# Editing a nanobody against a ChrR-like cupin protein

How does a binder grip a surface where glycines leave the backbone accessible and amide and hydroxyl side chains lie among a tyrosine ring, prolines and aliphatic groups? Covering nonpolar atoms is generally favorable, but each buried polar group gives up water and needs a replacement partner. That is the problem posed by this site of strands and loops on a ChrR-like cupin domain-containing protein from Pseudomonadota.

Target sequence: MPTTDNDTTIDFNFGRDIPVPEDFEFEPYQLGIREGVDICVLFSENVGDKTGADLAFLKYQPGAYVPGHVHIGYETVLVLQGQYIENGVEYRPGSFIVRAPGTCHSMASQEGCLILASRYKPVQQLPN

Starting binder, a 112-residue nanobody (VHH): EVQLVESGGGLVQAGGSLRLSCVASGITISTNVMAWYRQPPGNERDWVATILDEKLYYADSVKGRFTVSRDNAKNTLYLQMNSLEPEDTATYYCWDETNNIWGQGTLVTVSS

Folding the sequences together gives this model.
Amino acid sequence: MPTTDNDTTIDFNFGRDIPVPEDFEFEPYQLGIREGVDICVLFSENVGDKTGADLAFLKYQPGAYVPGHVHIGYETVLVLQGQYIENGVEYRPGSFIVRAPGTCHSMASQEGCLILASRYKPVQQLPN
Amino acid sequence: EVQLVESGGGLVQAGGSLRLSCVASGITISTNVMAWYRQPPGNERDWVATILDEKLYYADSVKGRFTVSRDNAKNTLYLQMNSLEPEDTATYYCWDETNNIWGQGTLVTVSS
Repeated sequence: MPTTDNDTTIDFNFGRDIPVPEDFEFEPYQLGIREGVDICVLFSENVGDKTGADLAFLKYQPGAYVPGHVHIGYETVLVLQGQYIENGVEYRPGSFIVRAPGTCHSMASQEGCLILASRYKPVQQLPN
Repeated sequence: EVQLVESGGGLVQAGGSLRLSCVASGITISTNVMAWYRQPPGNERDWVATILDEKLYYADSVKGRFTVSRDNAKNTLYLQMNSLEPEDTATYYCWDETNNIWGQGTLVTVSS
């Protein structure tokens, strides 16, 4: 059973939304998730069925919800704007979150948010 | 001691209805993000429905047939399942996302 264990959270406490350049192009996020999440991929090292490092902005509209899923590698999230909710915990601009492999979390926003998300490590096998 | 206990599963014919309950003890769930998941035999656990504040979210496969609700006075999460199909056969789990606590599951079998 996947769980959310002790992750690292650092709060830089920006105290305000951080603007991003307007020339980034967002498109609907296509992982079979509910509407209201857009993505702007900055880079991806994924090749075919393999996963590698990637980095993207994710924009959540107010009321967006992404159900829980098990992540197979390390993931980081930096909250740039608005209200990001992960497993029911609210994060504001300046929150930096590191999620360990094999953890499960849902993602949501009631007010809308912009996050920068990355995976730093290649795919790790989950325990049987 | 903190626990979530699901009940209400059983055998039902296709087209029938069941109501599942998830009773919380040791915690109050009134403001938590609460969800239902299901695990069909031999498959991974799939999302079914979530209540976040007063908003309700459903997987496409159950929209219009299932309703999630919460009775704060009874500290209980419900899943009303109507128009059941054989593909709905699974063990159904309650998840308190806020506290990352899962229930033990309740089996629903839908016969054709």

Every structure and binding outcome described here is a computational prediction, not a measurement. Residues are numbered sequentially along each chain, not by an antibody scheme.

The starting binder uses both its framework and its complementarity-determining regions (CDRs). Framework Trp47 rests against target Tyr65 and Pro67, and framework Tyr37 hydrogen-bonds to the backbone of target Gly68. CDR1 meets target Gly88, CDR2 lies over target Gly63, Tyr65 and Gln110, and CDR3 reaches target Tyr65, Gly68, Asn87, Cys104 and Ser106. Each trial edits the best binder so far, called the reference, and is compared with it.

Trial 1. The edits are Val33 to Asn in CDR1 and Glu97 to His in CDR3. Val33 sits against target Gly88, while Glu97 hydrogen-bonds to target Tyr65 and Ser106 and leans on Asn87. The pair is evaluated for its effect on binding, and the prediction is strongly unfavorable. No reliable bound arrangement emerges, and both edits are dropped. Histidine may be a poor substitute for a carboxylate between hydroxyl groups, but either edit could be responsible.

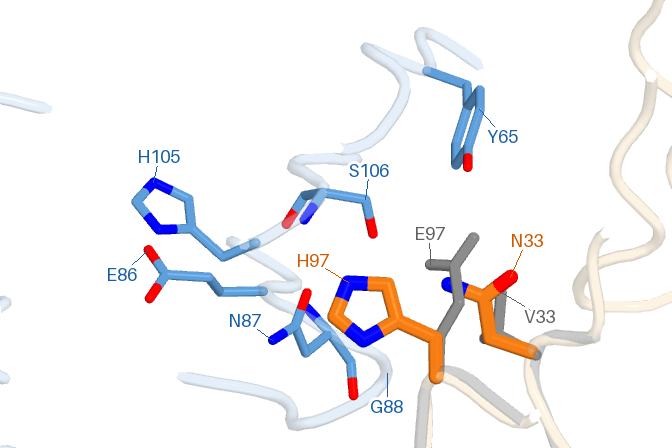
Val33 to Asn and Glu97 to His, laid onto the reference pose near target Tyr65, Gly88 and Ser106, with old side chains gray, new ones orange and target residues blue. Dashes in these pictures mark polar contacts in a single prediction; only those that persist from model to model count as bonds in the text.

Trial 2. Glu97 to Lys comes with Thr98 to Leu, both in CDR3. Glu97 bonds to target Tyr65 and Ser106, whereas Thr98 only grazes target Asn87. Assessed with these edits, the binder is predicted to underperform the reference by a wide margin. Its placement is uncertain, and neither edit stays. Lysine reverses the charge and its side chain cannot accept hydrogen bonds, a plausible cause that cannot be separated from the effect of the leucine.

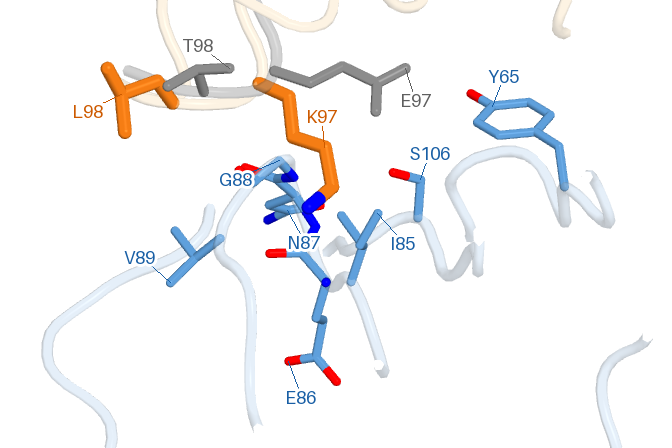
Glu97 to Lys and Thr98 to Leu, overlaid on the reference pose near target Tyr65, Asn87 and Ser106.

Trial 3. Leu52 to Arg replaces a CDR2 side chain that lies against target Gln110. The change is predicted to hurt binding severely and is discarded. There is no dependable complex to inspect, but a long, charged side chain may be hard to accommodate where a compact, nonpolar one fits.

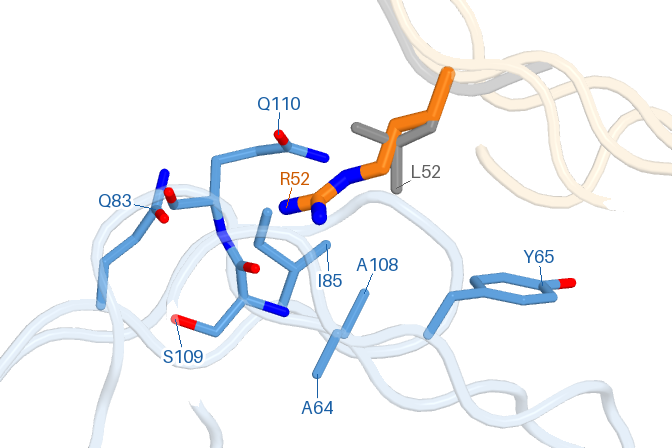
Leu52 to Arg, overlaid on the reference pose near target Ile85, Ala108 and Gln110.

Trial 4. Val33 to Leu is paired with Tyr57 to Phe in CDR2. Val33 contacts target Gly88, and Tyr57 covers target Gly63 and Tyr65. The computed outcome for engagement of the target is a large loss. The binder cannot be placed with confidence, and the reference stands. Leucine may crowd the target backbone, the missing tyrosine hydroxyl may matter, or both.

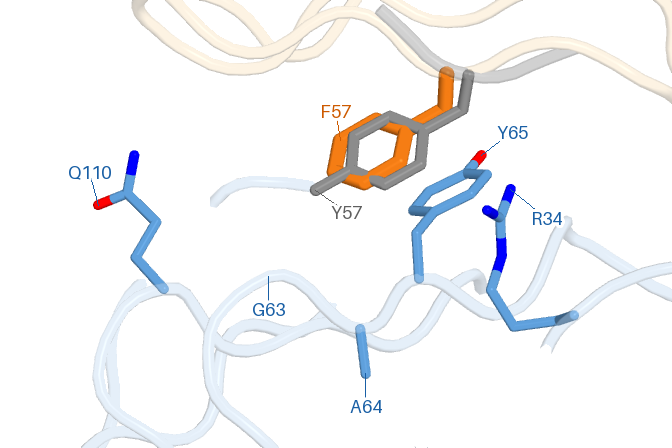
Tyr57 to Phe, with target Gly63, Tyr65 and Gln110.

Trial 5. Glu97 to Asp shortens by one methylene the acidic side chain that bonds to target Tyr65 and Ser106. Carrying this edit, the binder is about unchanged in predicted binding, and the reference keeps its glutamate. Asp97 still bonds to target Ser106 and rests on Asn87, but loses the bond to Tyr65. That bond therefore seems dispensable as long as a carboxylate keeps the other contacts.

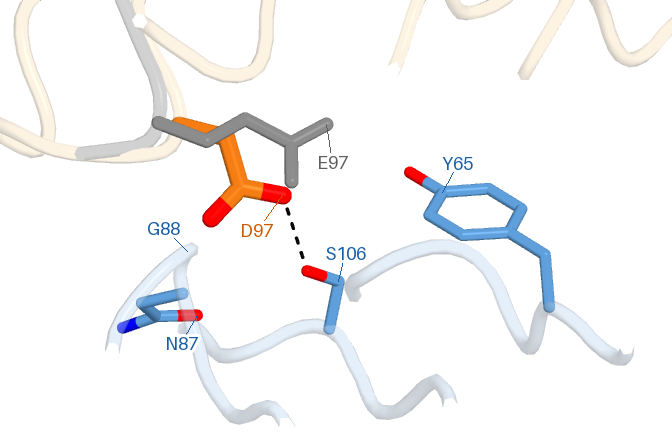
Glu97 to Asp, with target Tyr65, Asn87 and Ser106.

Trial 6. Tyr57 to Leu exchanges the ring lying on target Gly63 and Tyr65 for a branched aliphatic group. When its effect on binding is computed, the call is unfavorable, and tyrosine stays. No trustworthy pose results. A flat ring probably covers glycine backbone and an aromatic neighbor in a way that hydrophobicity alone cannot reproduce.

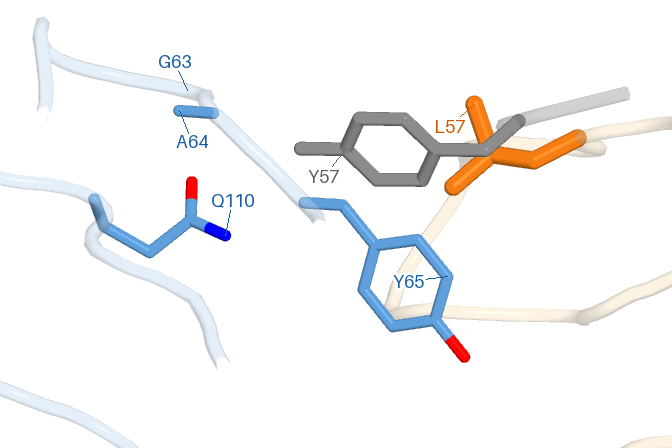
Tyr57 to Leu, with target Gly63, Ala64 and Tyr65.

Trial 7. Glu97 to Tyr puts a phenol in place of the carboxylate beside target Tyr65, Asn87 and Ser106. On assessment, the binder is expected to fall far short of the reference, so the edit is set aside. Its contacts cannot be assigned reliably. Since aspartate is tolerated here, the likely requirement is a modestly sized, negatively charged acceptor, and tyrosine is both bulky and neutral.

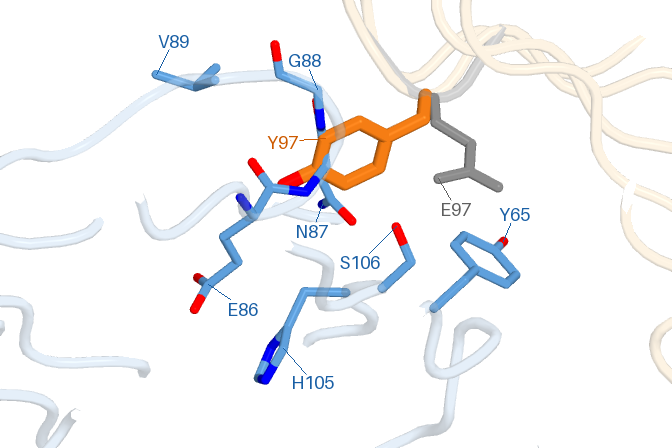
Glu97 to Tyr, overlaid on the reference pose near target Tyr65, Asn87 and Ser106.

Trial 8. Asn100 to Ile alters a CDR3 residue with no persistent target contact. The change hurts predicted binding greatly and is not kept. No convincing complex forms, and the contacts do not explain why. One possibility is loop shape, since asparagine adopts backbone conformations that beta-branched isoleucine resists.

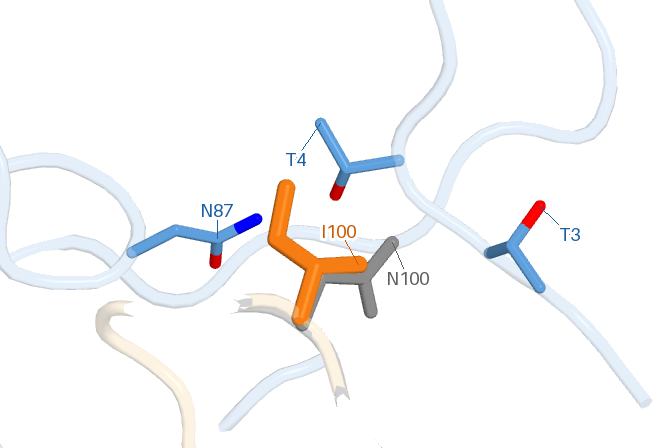
Asn100 to Ile, overlaid on the reference pose with target Thr3, Thr4 and Asn87.

Trial 9. Asp53 to Asn and Tyr58 to Val both fall in CDR2. Asp53 brushes target Gln110, and Tyr58 has no lasting contact. The predicted outcome for engagement is an improvement, and both edits enter the reference. Asn53 still only brushes the glutamine, and Val58 makes no consistent contact. Elsewhere, binder Trp95 now rests on target Asn87, and binder Thr98 forms a backbone-to-backbone hydrogen bond with that residue. The benefit may be an indirect adjustment of how the binder sits, and neither edit can be credited alone.

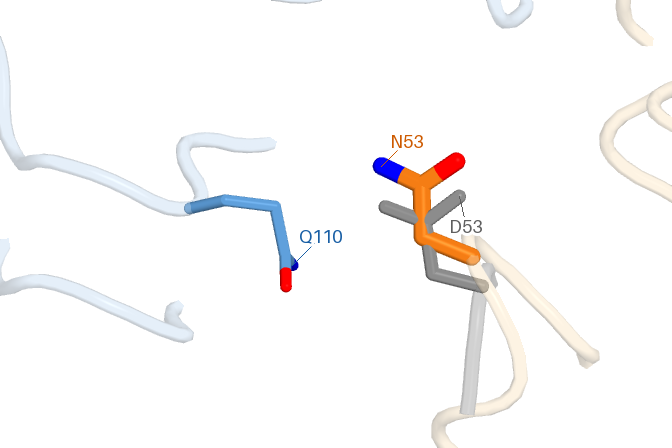
Asp53 to Asn, with target Gln110.

Trial 10. Thr50 to Arg changes a CDR2 residue that both presses against target Tyr65 and hydrogen-bonds to it. Carrying arginine, the binder is greatly impaired in modelled binding relative to the reference, which keeps threonine. The bound arrangement is unresolved. Arginine is probably too long to reproduce this close polar contact.

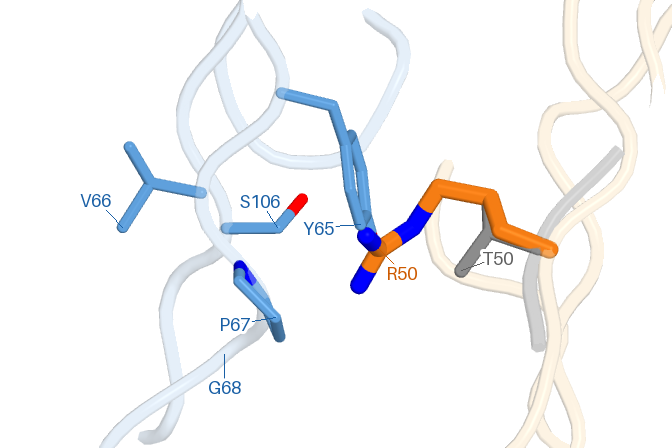
Thr50 to Arg, overlaid on the reference pose near target Tyr65, Pro67 and Gly68.

Trial 11. Thr50 to Tyr is combined with Asn100 to Asp. Thr50 bonds to target Tyr65, and in the current reference Asn100 lightly touches target Asn87. The pair is evaluated for binding, and the computed call is strongly unfavorable. No credible pose is found, and neither edit is retained. Tyrosine has a hydroxyl but holds it much farther from the backbone than threonine does, which may spoil the fit. The added charge at binder position 100 could also contribute.

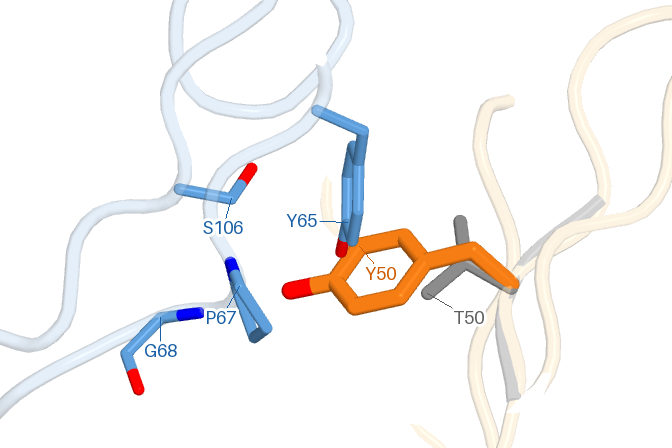
Thr50 to Tyr, overlaid on the reference pose near target Tyr65, Pro67 and Ser106.

Trial 12. The edits are Tyr57 to Phe and Thr98 to Ile. In this reference, Tyr57 covers target Gly63 and Tyr65 and hydrogen-bonds to the Gly63 backbone and to Gln110, while Thr98 pairs backbones with target Asn87. So edited, the binder is predicted to underperform the reference, and both edits are dropped. Phe57 keeps only its packing against target Tyr65, Ile98 merely grazes target Asn87, and binder Leu52 slips off target Gln110. Lost hydrogen bonds are a reasonable explanation, though each edit's share is unknown.

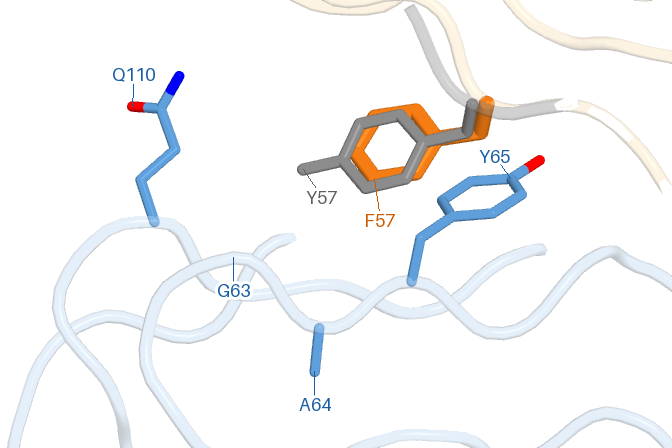
Tyr57 to Phe, with target Gly63, Tyr65 and Gln110.

Trial 13. Val33 to Ala trims the CDR1 side chain resting on target Gly88. The change is predicted to help binding and joins the reference. Ala33 hardly reaches the glycine, yet the backbone of binder Leu52 gains a hydrogen bond to target Gln110. A smaller residue may let the neighboring CDR2 settle more favorably, so giving up a contact need not be a cost.

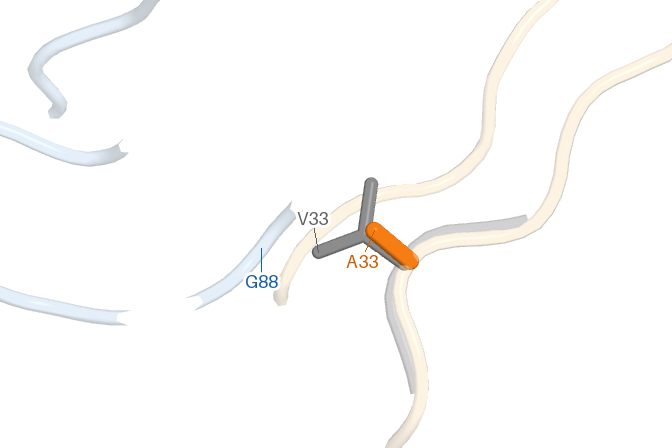
Val33 to Ala, with target Gly88.

Trial 14. Leu52 to Ile accompanies Thr98 to Phe. Leu52 now lies against target Ile85 and bonds through its backbone to target Gln110, while Thr98 skims target Asn87, Gly88 and Val89. For engagement of the target, the modelled outcome is a large loss. The binder has no well-defined placement, and the reference is unchanged. Branching nearer the backbone could disturb the fit of residue 52, or a phenyl ring could crowd the target around Gly88. This trial cannot distinguish the two.

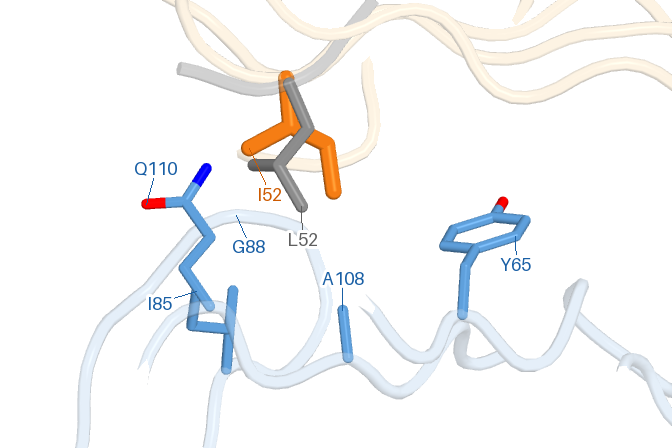
Leu52 to Ile, with target Ile85, Ala108 and Gln110.

Trial 15. Thr98 to Asn changes the CDR3 residue that skims target Asn87, Gly88 and Val89. Carrying asparagine, the binder is improved in predicted binding and becomes the reference. Asn98 settles against target Gly88 and hydrogen-bonds to its backbone, while the backbone of binder framework residue Glu44 gains a bond to target Asn128. Glycine has no side chain to shield its peptide groups, which probably makes a small amide a good partner.

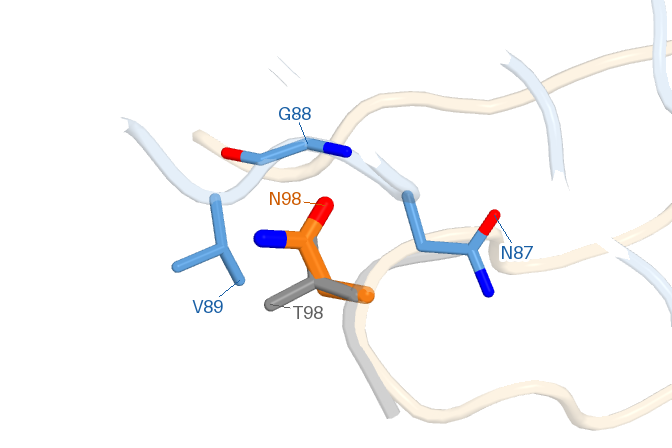
Thr98 to Asn, with target Asn87, Gly88 and Val89.

Trial 16. Leu52 to His comes with Trp95 to Thr in CDR3. Leu52 contacts target Ile85 and Gln110, and Trp95 spans target Gly68, Cys104 and Ser106. Evaluated for their effect on binding, the edits draw a strongly unfavorable prediction and are discarded. The complex is too uncertain to read. Threonine cannot cover the area of an indole, and histidine is a more polar neighbor for isoleucine, so either edit may account for the loss.

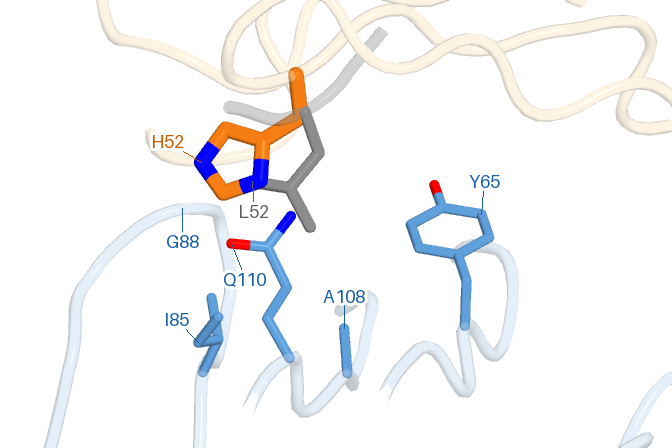
Leu52 to His, overlaid on the reference pose near target Ile85, Ala108 and Gln110.

Trial 17. Leu52 to Arg is paired with Lys55 to Ser, also in CDR2. Leu52 meets target Ile85 and Gln110, while Lys55 makes glancing contact with target Gly63 and Gln110. Assessed with both edits, the binder is predicted to perform far below the reference, and neither is kept. Arg52 only brushes target Ala64, Tyr65, Ala108 and Gln110, and Ser55 finds no stable partner. The binder moves, bringing its Tyr37 onto target Gly68 and its Trp102 onto target Cys104. Its Tyr37 and Arg45 leave target Leu126, and its Glu44 loses the bond to target Asn128. Edits in CDR2 thus appear able to disturb distant framework contacts.

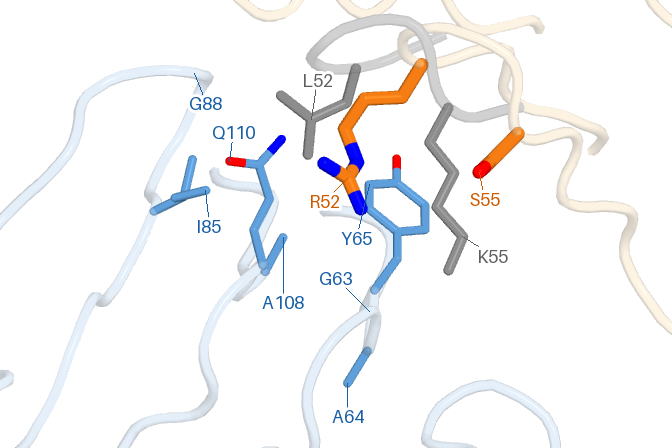
Leu52 to Arg and Lys55 to Ser, with target Gly63, Tyr65, Ile85 and Gln110.

Trial 18. Thr50 to Leu places a nonpolar side chain where threonine touches and hydrogen-bonds to target Tyr65. The change is expected to hurt binding severely, and threonine remains. Leu50 still lies against the tyrosine but loses the hydrogen bond. Binder Leu52 gains packing against target Gln110, while binder Glu44 loses its bond to target Asn128. Together with the arginine and tyrosine variants, this suggests that position 50 needs a small side chain with a short polar reach.

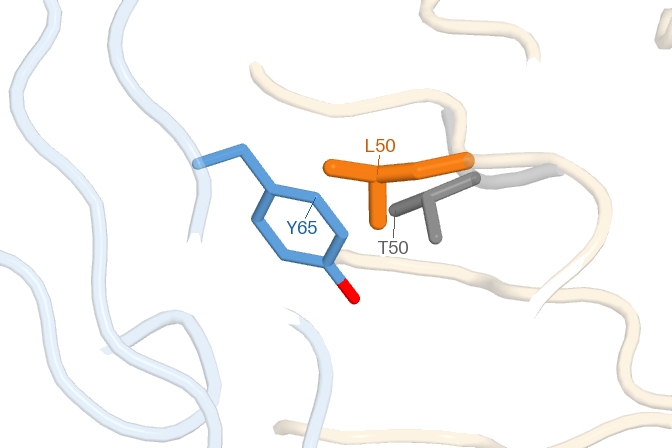
Thr50 to Leu, with target Tyr65.

Trial 19. Leu52 to Arg is made alone, at the residue that rests on target Ile85 and bonds through its backbone to target Gln110. The predicted outcome for engagement is a large loss, and leucine stays. Arg52 trades those contacts for packing against target Tyr65, and binder Glu97 gains packing against target Ser106. The binder moves much as in trial 17, gaining framework contacts at target Gly68 and Cys104 and losing those at Leu126 and Asn128. Arginine is therefore enough to produce the shift without the Lys55 edit, probably because its length and charge suit the spot beside target Ile85 poorly.

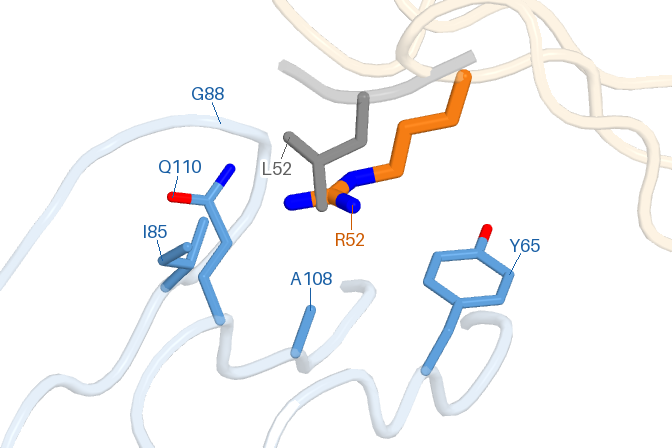
Leu52 to Arg, with target Tyr65, Ile85 and Gln110.

The best design overall is the reference from trial 15, carrying Val33 to Ala, Asp53 to Asn, Tyr58 to Val and Thr98 to Asn. It is predicted to bind far better than the starting nanobody, and its interface is modelled with confidence.

Final sequence: EVQLVESGGGLVQAGGSLRLSCVASGITISTNAMAWYRQPPGNERDWVATILNEKLYVADSVKGRFTVSRDNAKNTLYLQMNSLEPEDTATYYCWDENNNIWGQGTLVTVSS

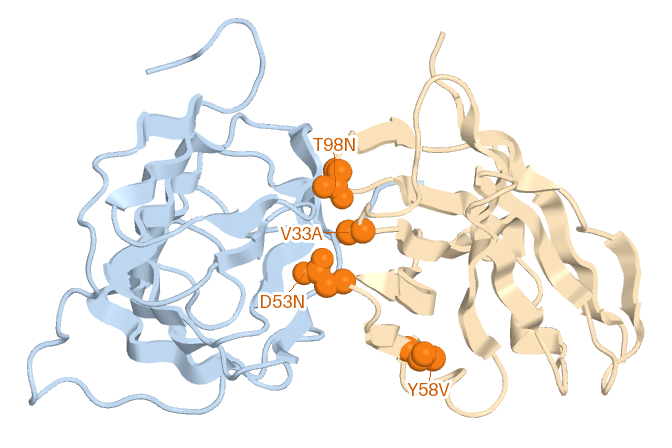
The whole final complex, with the target pale blue, the binder pale orange and the side chains that differ from the start as orange spheres.

The predictions favor a binder that surrounds target Tyr65 with aromatic packing and closely fitted polar groups. Binder Trp47 and Tyr57 supply the rings, Thr50 supplies a short hydroxyl, and position 97 supplies a carboxylate, from glutamate or aspartate, that bonds to target Ser106. Binder Leu52 provides a nonpolar partner for target Ile85. Binder Trp95 covers target Gly68, Cys104 and Ser106, although no trial isolates its contribution.

Near target Gly88, the predictions favor a small side chain at binder position 33 and an amide at position 98 that can bond to the target backbone. Binder Asn53, which bonds to target Gln110 in the final model, is supported only together with Val58. The framework extends the modelled interface through residues that are never edited: binder Tyr37, Arg45 and Trp102 gather around target Leu126, and binder Gln39 and Glu44 bond to target Asn128.

In the binder, the predictions argue against larger side chains at position 50, arginine at 52, leucine in place of the ring at 57, and bulky replacements for the acid at 97. They also disfavor isoleucine at 100, despite that position's scant contact with the target. Hydrophobic residues at 98 appear only in losing pairs, so the case against them is less direct. Overall, this target appears to reward keeping the existing rings and fitting small polar groups to its backbone and hydroxyls more than it rewards added bulk.